User: The target is the phage late-transcription coactivator.

Target sequence: MNSKEFSLIIEDIVKRHKDMSYVDAIVKYCEENTIEVETTARLITKQLKEKIQHQSAQLNLLKGGKPGVLP

Starting nanobody, numbered sequentially along the chain: QVQLQESGGGLVQAGGSLRLSCAGSGRTSSLSAMAWFRQAPGKEREFVSSINLGLGITVYRDSVKGRFTIARDNAANAVYLQMNSLKPEDTAVYYCAAKSQYGYYDYWGQGTQVTVSS

Folding the sequences together gives this model.
Amino acid sequence: MNSKEFSLIIEDIVKRHKDMSYVDAIVKYCEENTIEVETTARLITKQLKEKIQHQSAQLNLLKGGKPGVLP
Amino acid sequence: QVQLQESGGGLVQAGGSLRLSCAGSGRTSSLSAMAWFRQAPGKEREFVSSINLGLGITVYRDSVKGRFTIARDNAANAVYLQMNSLKPEDTAVYYCAAKSQYGYYDYWGQGTQVTVSS
Repeated sequence: MNSKEFSLIIEDIVKRHKDMSYVDAIVKYCEENTIEVETTARLITKQLKEKIQHQSAQLNLLKGGKPGVLP
Repeated sequence: QVQLQESGGGLVQAGGSLRLSCAGSGRTSSLSAMAWFRQAPGKEREFVSSINLGLGITVYRDSVKGRFTIARDNAANAVYLQMNSLKPEDTAVYYCAAKSQYGYYDYWGQGTQVTVSS
């Protein structure tokens, strides 16, 4: 499997599960296929990485992922 | 269950560098990400940088991008924040935080003070 094929799989998962993050989709794929998450790092394209970074930044701005809750 | 201990804070002149460390202990194998947050007096706590522990993907607040680097030490359940080209605006208490998969940042250190003098 190459990185383009991996990206298409992850995008399809996110498309079908509207509230799932890209990171969650990668974890879901790994769980279903009995793959260690670390082994997929080499398959992440620049474009997918940028989507993950953008989405993570948005979630982190919600103060650790909970709206209106401070630690 | 998980304890976080920051170190490396201090007083530095503008343009200088500091390296913060965060050591994790306890049930660290369940953690999916670690992050640095900071809080200046009278301001809300804000995100600085994070690293996904499984994927190695890093995220930075725009204002620190290119100046700060987050990295993981594989040999010692530790995360570092290398802070270069420091500005007075970076003055804050820096907190290490960690989360499990699908969770929130529920584990927090006590914070380490960073003071950047002009």

Reply: Every structure and change in binding described here is predicted rather than measured.

User: Is N52R, in CDR2, predicted to let the binder engage the target more strongly?

Reply: No, far less strongly. The binder's N52 only grazes target V23, and with arginine there the nanobody has no reliably predicted placement. A long, charged side chain probably fits poorly beside this nonpolar residue. The starting design remains the parent sequence, the best so far and the base for each new variant.

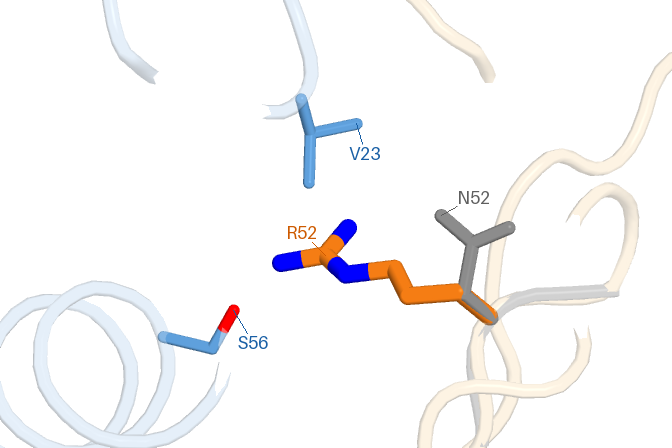
N52R laid onto the parent's pose near target V23 and S56, with the old side chain gray, the new one orange and target residues blue. Only one of the repeated predictions is pictured each time, with dashes for its possible hydrogen bonds; the text follows the consensus of the predictions, so the two can differ.

User: How does the variant with V59L, Q101K and Y102N fare against the parent sequence?

Reply: It fares worse in the prediction. In the parent, V59 of CDR2 rests on target Q53 and A57. In CDR3, Q101 hydrogen-bonds to target D24 and touches V27, while Y102 lies against that same aspartate. The variant's binding arrangement is uncertain, so no single mutation can be blamed, and none is kept.

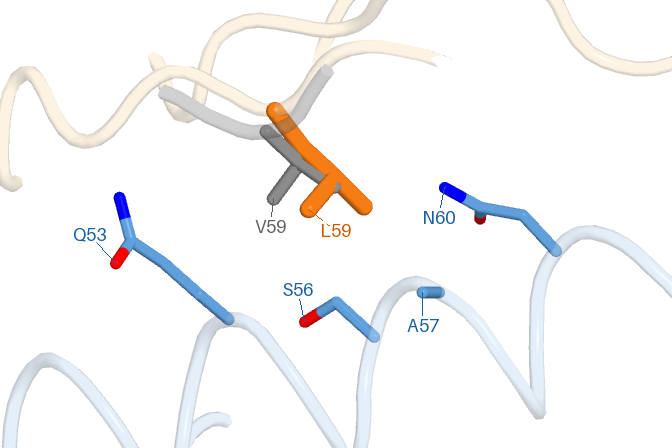
V59L with target Q53, S56, A57 and N60.

User: Is the nanobody expected to bind better with T58G?

Reply: No, about the same. This CDR2 residue hydrogen-bonds to target Q53 through its backbone, and glycine keeps that bond, so the threonine side chain appears dispensable. The parent sequence is unchanged.

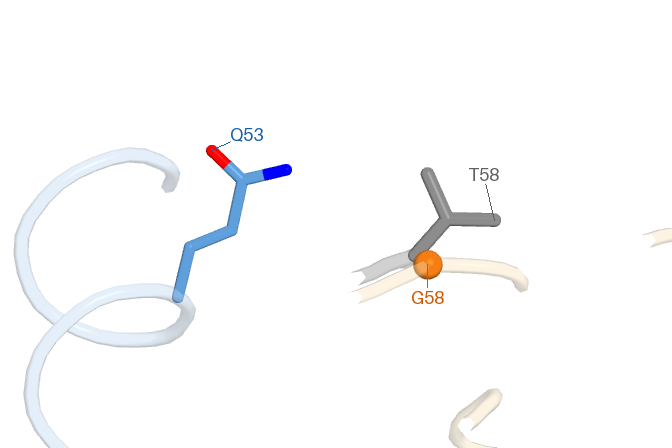
T58G beside target Q53.

User: Does N52I weaken or strengthen the predicted association?

Reply: It strengthens it. Where asparagine hardly reaches target V23, isoleucine packs against it. Together with the arginine result, this suggests a spot suited to a moderately sized hydrophobic side chain. N52I joins the parent sequence.

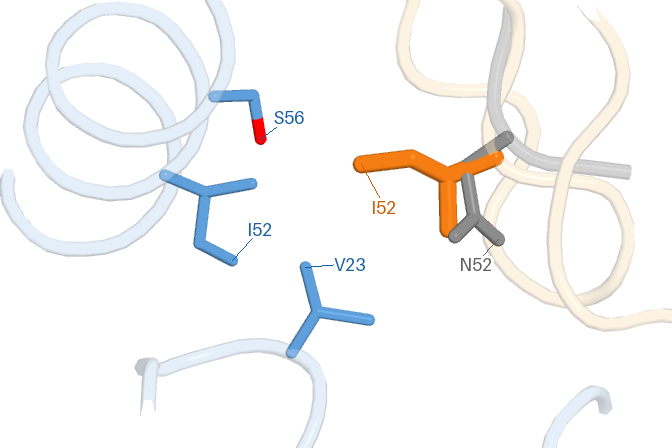
The binder's N52I with target V23, I52 and S56.

User: Will D106G, in CDR3, make the modelled binder engage more strongly?

Reply: No, about as strongly. Neither aspartate nor glycine makes a lasting target contact here, which may be why removing the charge matters little. The parent keeps D106.

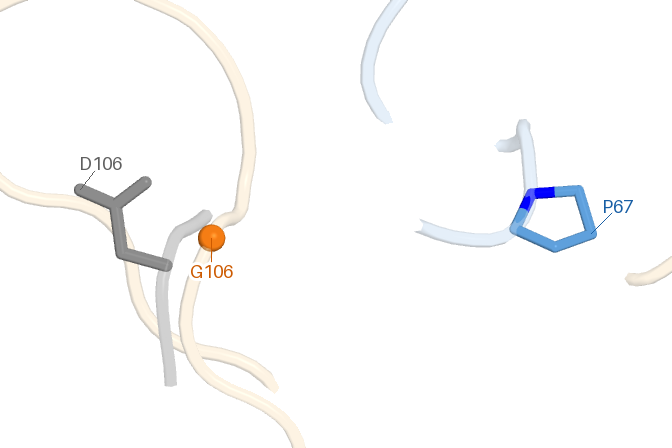
D106G with target P67.

User: How does the variant combining S50R, L55Q and I57P fare?

Reply: It is predicted to fare far worse. In the parent's CDR2, S50 brushes target N60, L55 nestles against target V37, A41 and I44, and I57 lies on target K49, I52 and Q53. No dependable complex emerges for the variant. Added bulk and charge, a polar group on a hydrophobic patch, and proline's backbone restriction could each contribute. All three are dropped.

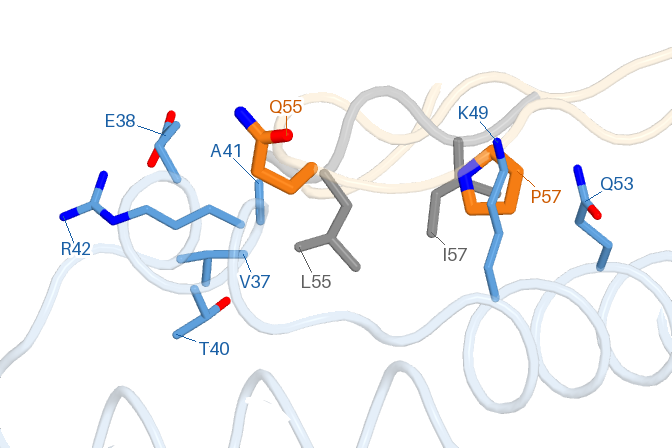
I57P and L55Q laid onto the parent's pose, with target V37, A41, K49 and Q53 among the residues drawn.

User: Does the nanobody bind better with V59R in the prediction?

Reply: No, far worse. The binder's V59 sits against Q53, S56 and A57 on a target helix, whereas the arginine variant cannot be placed with confidence. This close fit probably leaves little room for a long, charged side chain. Valine stays.

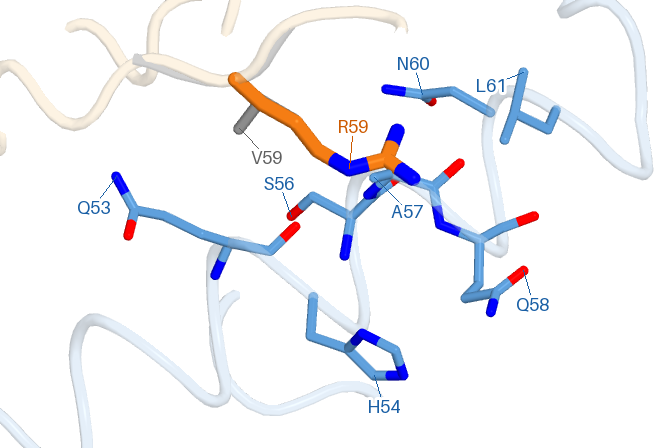
V59R laid onto the parent's pose near target Q53, S56, A57 and N60.

User: Do G54E, L55M and Y104F together weaken or strengthen the computed association?

Reply: They weaken it. In CDR2, G54 only skims target V37, E38 and A41, while glutamate packs against V37 and E38. M55 keeps leucine's contacts with target V37 and I44 but trades A41 for I26. In CDR3, either ring at 104 rests on target K63. Repulsion from target E38 or methionine's flexibility could be responsible, but this variant cannot separate them. The parent stands.

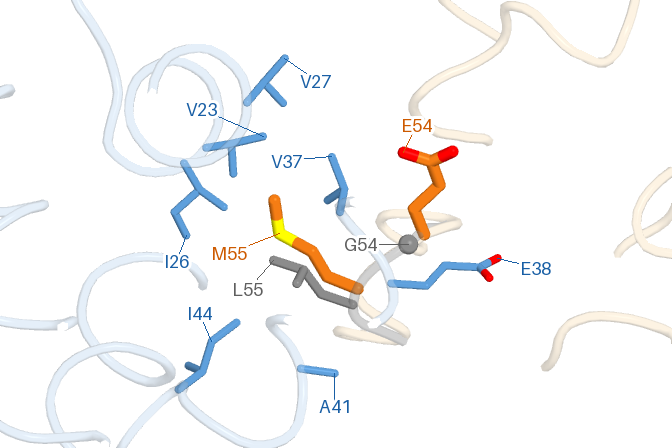
L55M and G54E with target residues including I26, V37, E38, A41 and I44.

User: Are G54P, V59L and Y105H expected to let the binder engage more strongly?

Reply: No, less strongly. P54 settles on target V37, L59 meets the same helix residues as valine, and H105 in CDR3 loses tyrosine's faint contact with target N60. The nanobody also shifts, gaining a backbone hydrogen bond from Y102 to target D24 and a contact between D106 and target K63. These contacts do not clearly explain the decline, and the mutations are set aside.

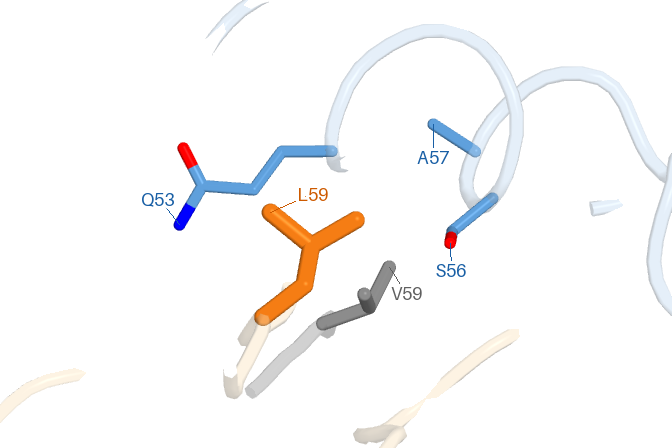
V59L with target Q53, S56 and A57.

User: How does the Y104I variant compare with the parent sequence?

Reply: It fares about equally in the prediction. Tyrosine leans on target K63 and isoleucine scarcely reaches it, so that contact seems to contribute little. The parent keeps Y104.

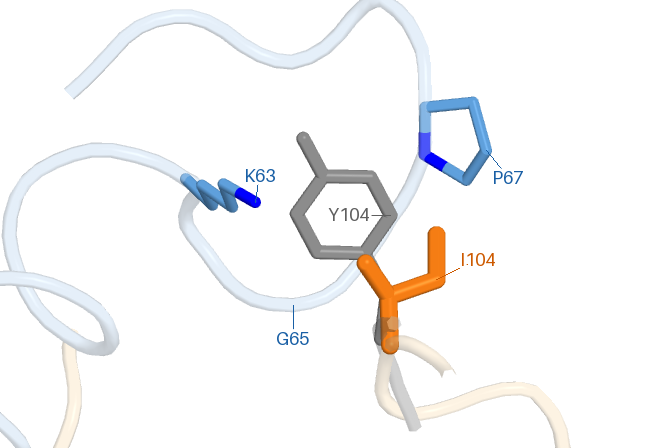
Y104I with target K63, G65 and P67.

User: Is predicted binding better with G54Y, I57P and V59I?

Reply: No, worse. Y54 lies against target E38, which glycine only skims, and I59 preserves valine's contacts. P57 still meets target K49 and I52 but loses Q53. That loss or proline's rigidity may matter, though the other mutations could share the blame. None is carried forward.

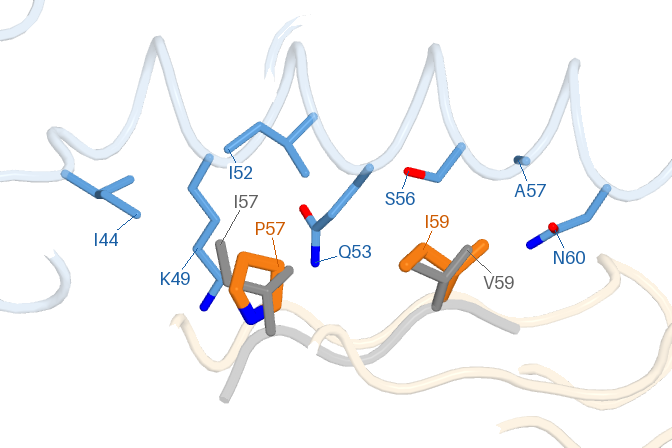
I57P and V59I with target residues including K49, I52, Q53, S56 and A57.

User: Does the variant with I57E, Y102F and Y104F weaken or strengthen the modelled association?

Reply: It weakens it greatly. In the parent, I57 covers target K49, I52 and Q53, Y102 meets target D24, and Y104 meets target K63. The variant has no trustworthy placement to compare. Putting a charge against the target's hydrophobic I52 is a plausible cause, since the other mutations only remove hydroxyl groups, but I57E is not tested alone. The parent is retained.

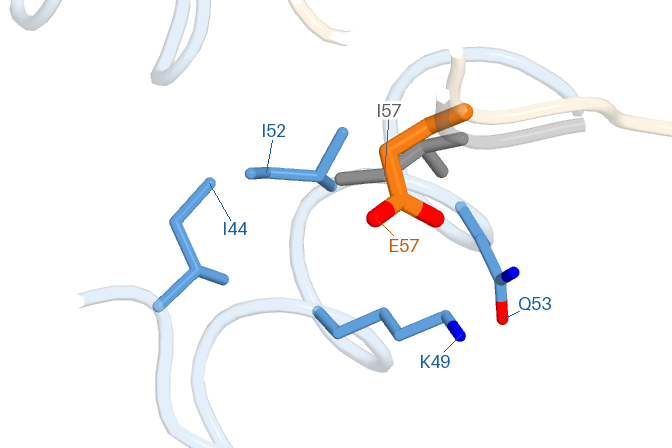
I57E with target I44, K49, I52 and Q53.

User: Will T58G, Y102G and Y105F let the binder engage more strongly?

Reply: Yes, more strongly, according to the prediction. G58 keeps the backbone bond to target Q53, and F105 brushes target N60 as tyrosine does. G102 gives up the ring's contact with target D24, while the binder's Q101 regains a hydrogen bond to D24 that the starting design has and the parent lacks. Removing the ring may give Q101 better access, although no mutation can take sole credit. All three enter the parent sequence, alongside N52I.

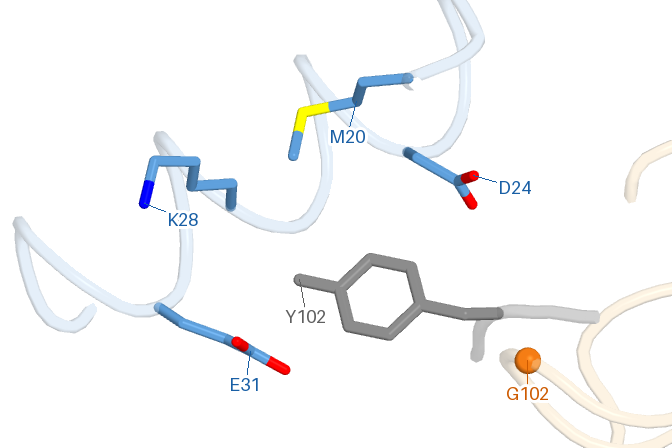
Y102G with target M20, D24, K28 and E31.

User: How does Y104F alone fare against this parent sequence?

Reply: It is predicted to fare about equally. Y104 now only grazes target K66, while phenylalanine rests on target K63. As with Y104I, contact with that lysine appears to make little difference. The mutation is not kept.

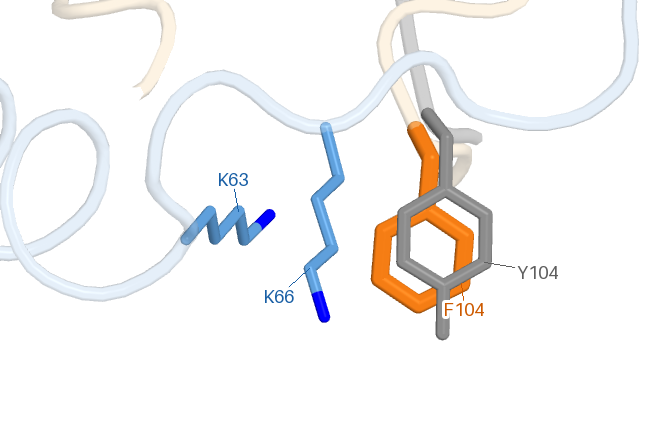
Y104F with target K63 and K66.

User: Is the nanobody expected to bind better with L55M alone?

Reply: No, far worse. In this parent, leucine sits against target I26, V37 and I44. Methionine touches all of these and adds V23, so the contacts alone do not explain the loss. Branched leucine may match the hydrophobic patch better than the more flexible methionine. L55 stays.

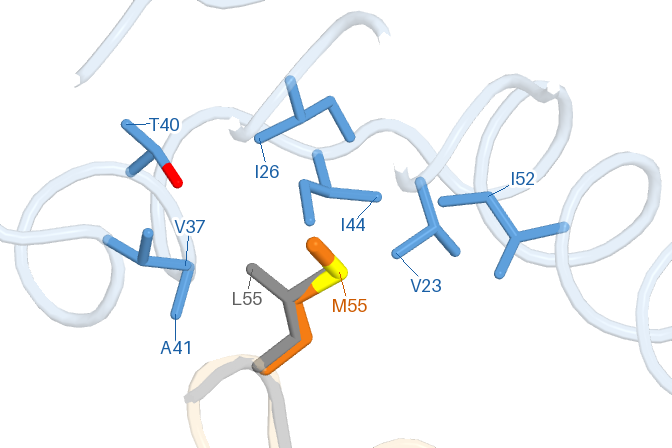
L55M with target residues including V23, I26, V37 and I44.

User: Do G54Q, Y104E and D106S weaken or strengthen the predicted association?

Reply: They strengthen it. Q54 lies against target V37 and E38, which glycine hardly reaches. E104 exchanges tyrosine's glancing contact with target K66 for packing against P67. S106, like aspartate, has no steady partner, and the binder's L55 loses its contact with target I26. Glutamine may add contact without placing a like charge beside target E38, and E104 may suit the lysine-rich stretch around P67, but neither effect is isolated. All three join the parent sequence.

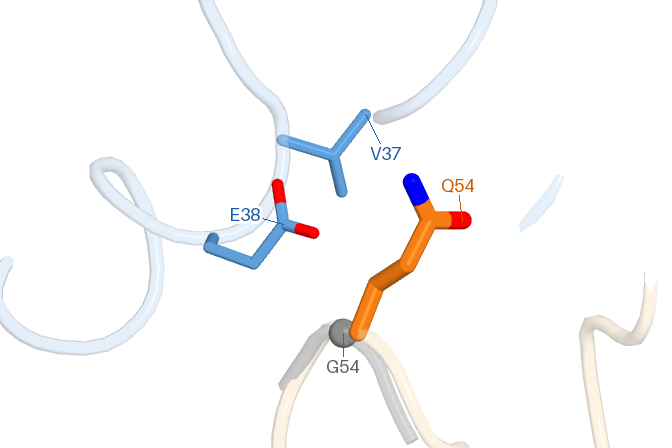
G54Q with target V37 and E38.

User: Will S50L let the modelled binder engage more strongly?

Reply: No, far less strongly. Serine hydrogen-bonds to target N60, whereas leucine meets target V23 and I52 and the nanobody shifts. Framework F47 moves from target N60 and L61 to Q53 and S56, and framework F37 loses target G64. A new hydrogen bond from the binder's S32 to target D24 evidently does not compensate. A small polar residue at 50 probably helps seat the binder, and S50 stays.

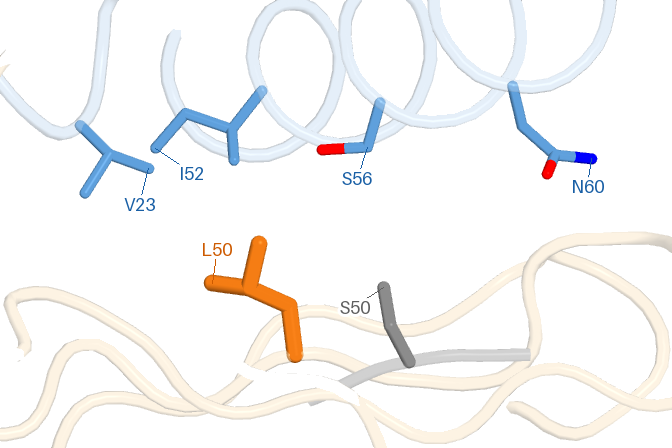
S50L with target V23, I52, S56 and N60.

User: Which design is best overall?

Reply: It is the one carrying N52I, G54Q, T58G, Y102G, Y104E, Y105F and D106S, which is predicted to bind far better than the start and has a confidently modelled interface.

Its sequence is: QVQLQESGGGLVQAGGSLRLSCAGSGRTSSLSAMAWFRQAPGKEREFVSSIILQLGIGVYRDSVKGRFTIARDNAANAVYLQMNSLKPEDTAVYYCAAKSQGGEFSYWGQGTQVTVSS

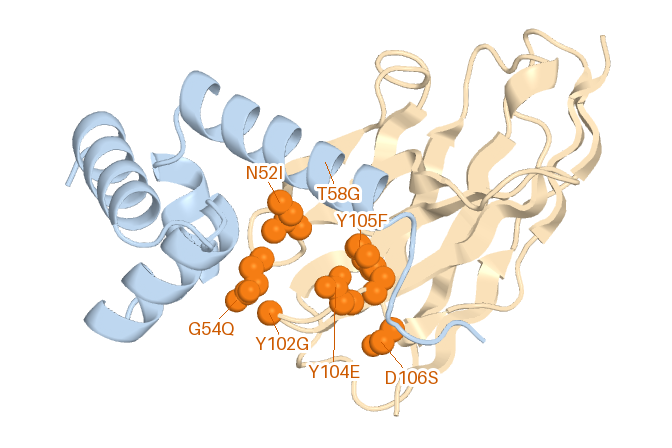
The whole final complex, with the target pale blue, the binder pale orange and the side chains that differ from the start as orange spheres.

User: What does this target want from a binder?

Reply: The predictions favor a CDR2 of medium-sized, branched hydrophobic side chains: I52 on target V23, L55 on target V37 and I44, I57 on target K49, I52 and Q53, and V59 on target Q53, S56 and A57. Hydrogen bonds run from the small, polar S50 to target N60, from the backbone at 58 to target Q53, and from Q101 to target D24. Framework F37, F47, R61 and W108 extend the interface over the target's stretch from N60 to P67.

Binder positions 58, 104 and 106 tolerate the single changes tried. Q54, G102 and E104 are favored as parts of combinations, and only N52I shows a gain by itself.

The predictions argue against arginine at binder position 52 or 59, leucine at 50 and methionine at 55. Proline or glutamate at 57 also looks unfavorable, though only combined variants support that. Across the central CDR2 positions, a close match in shape and polarity appears to count for more than touching additional target residues.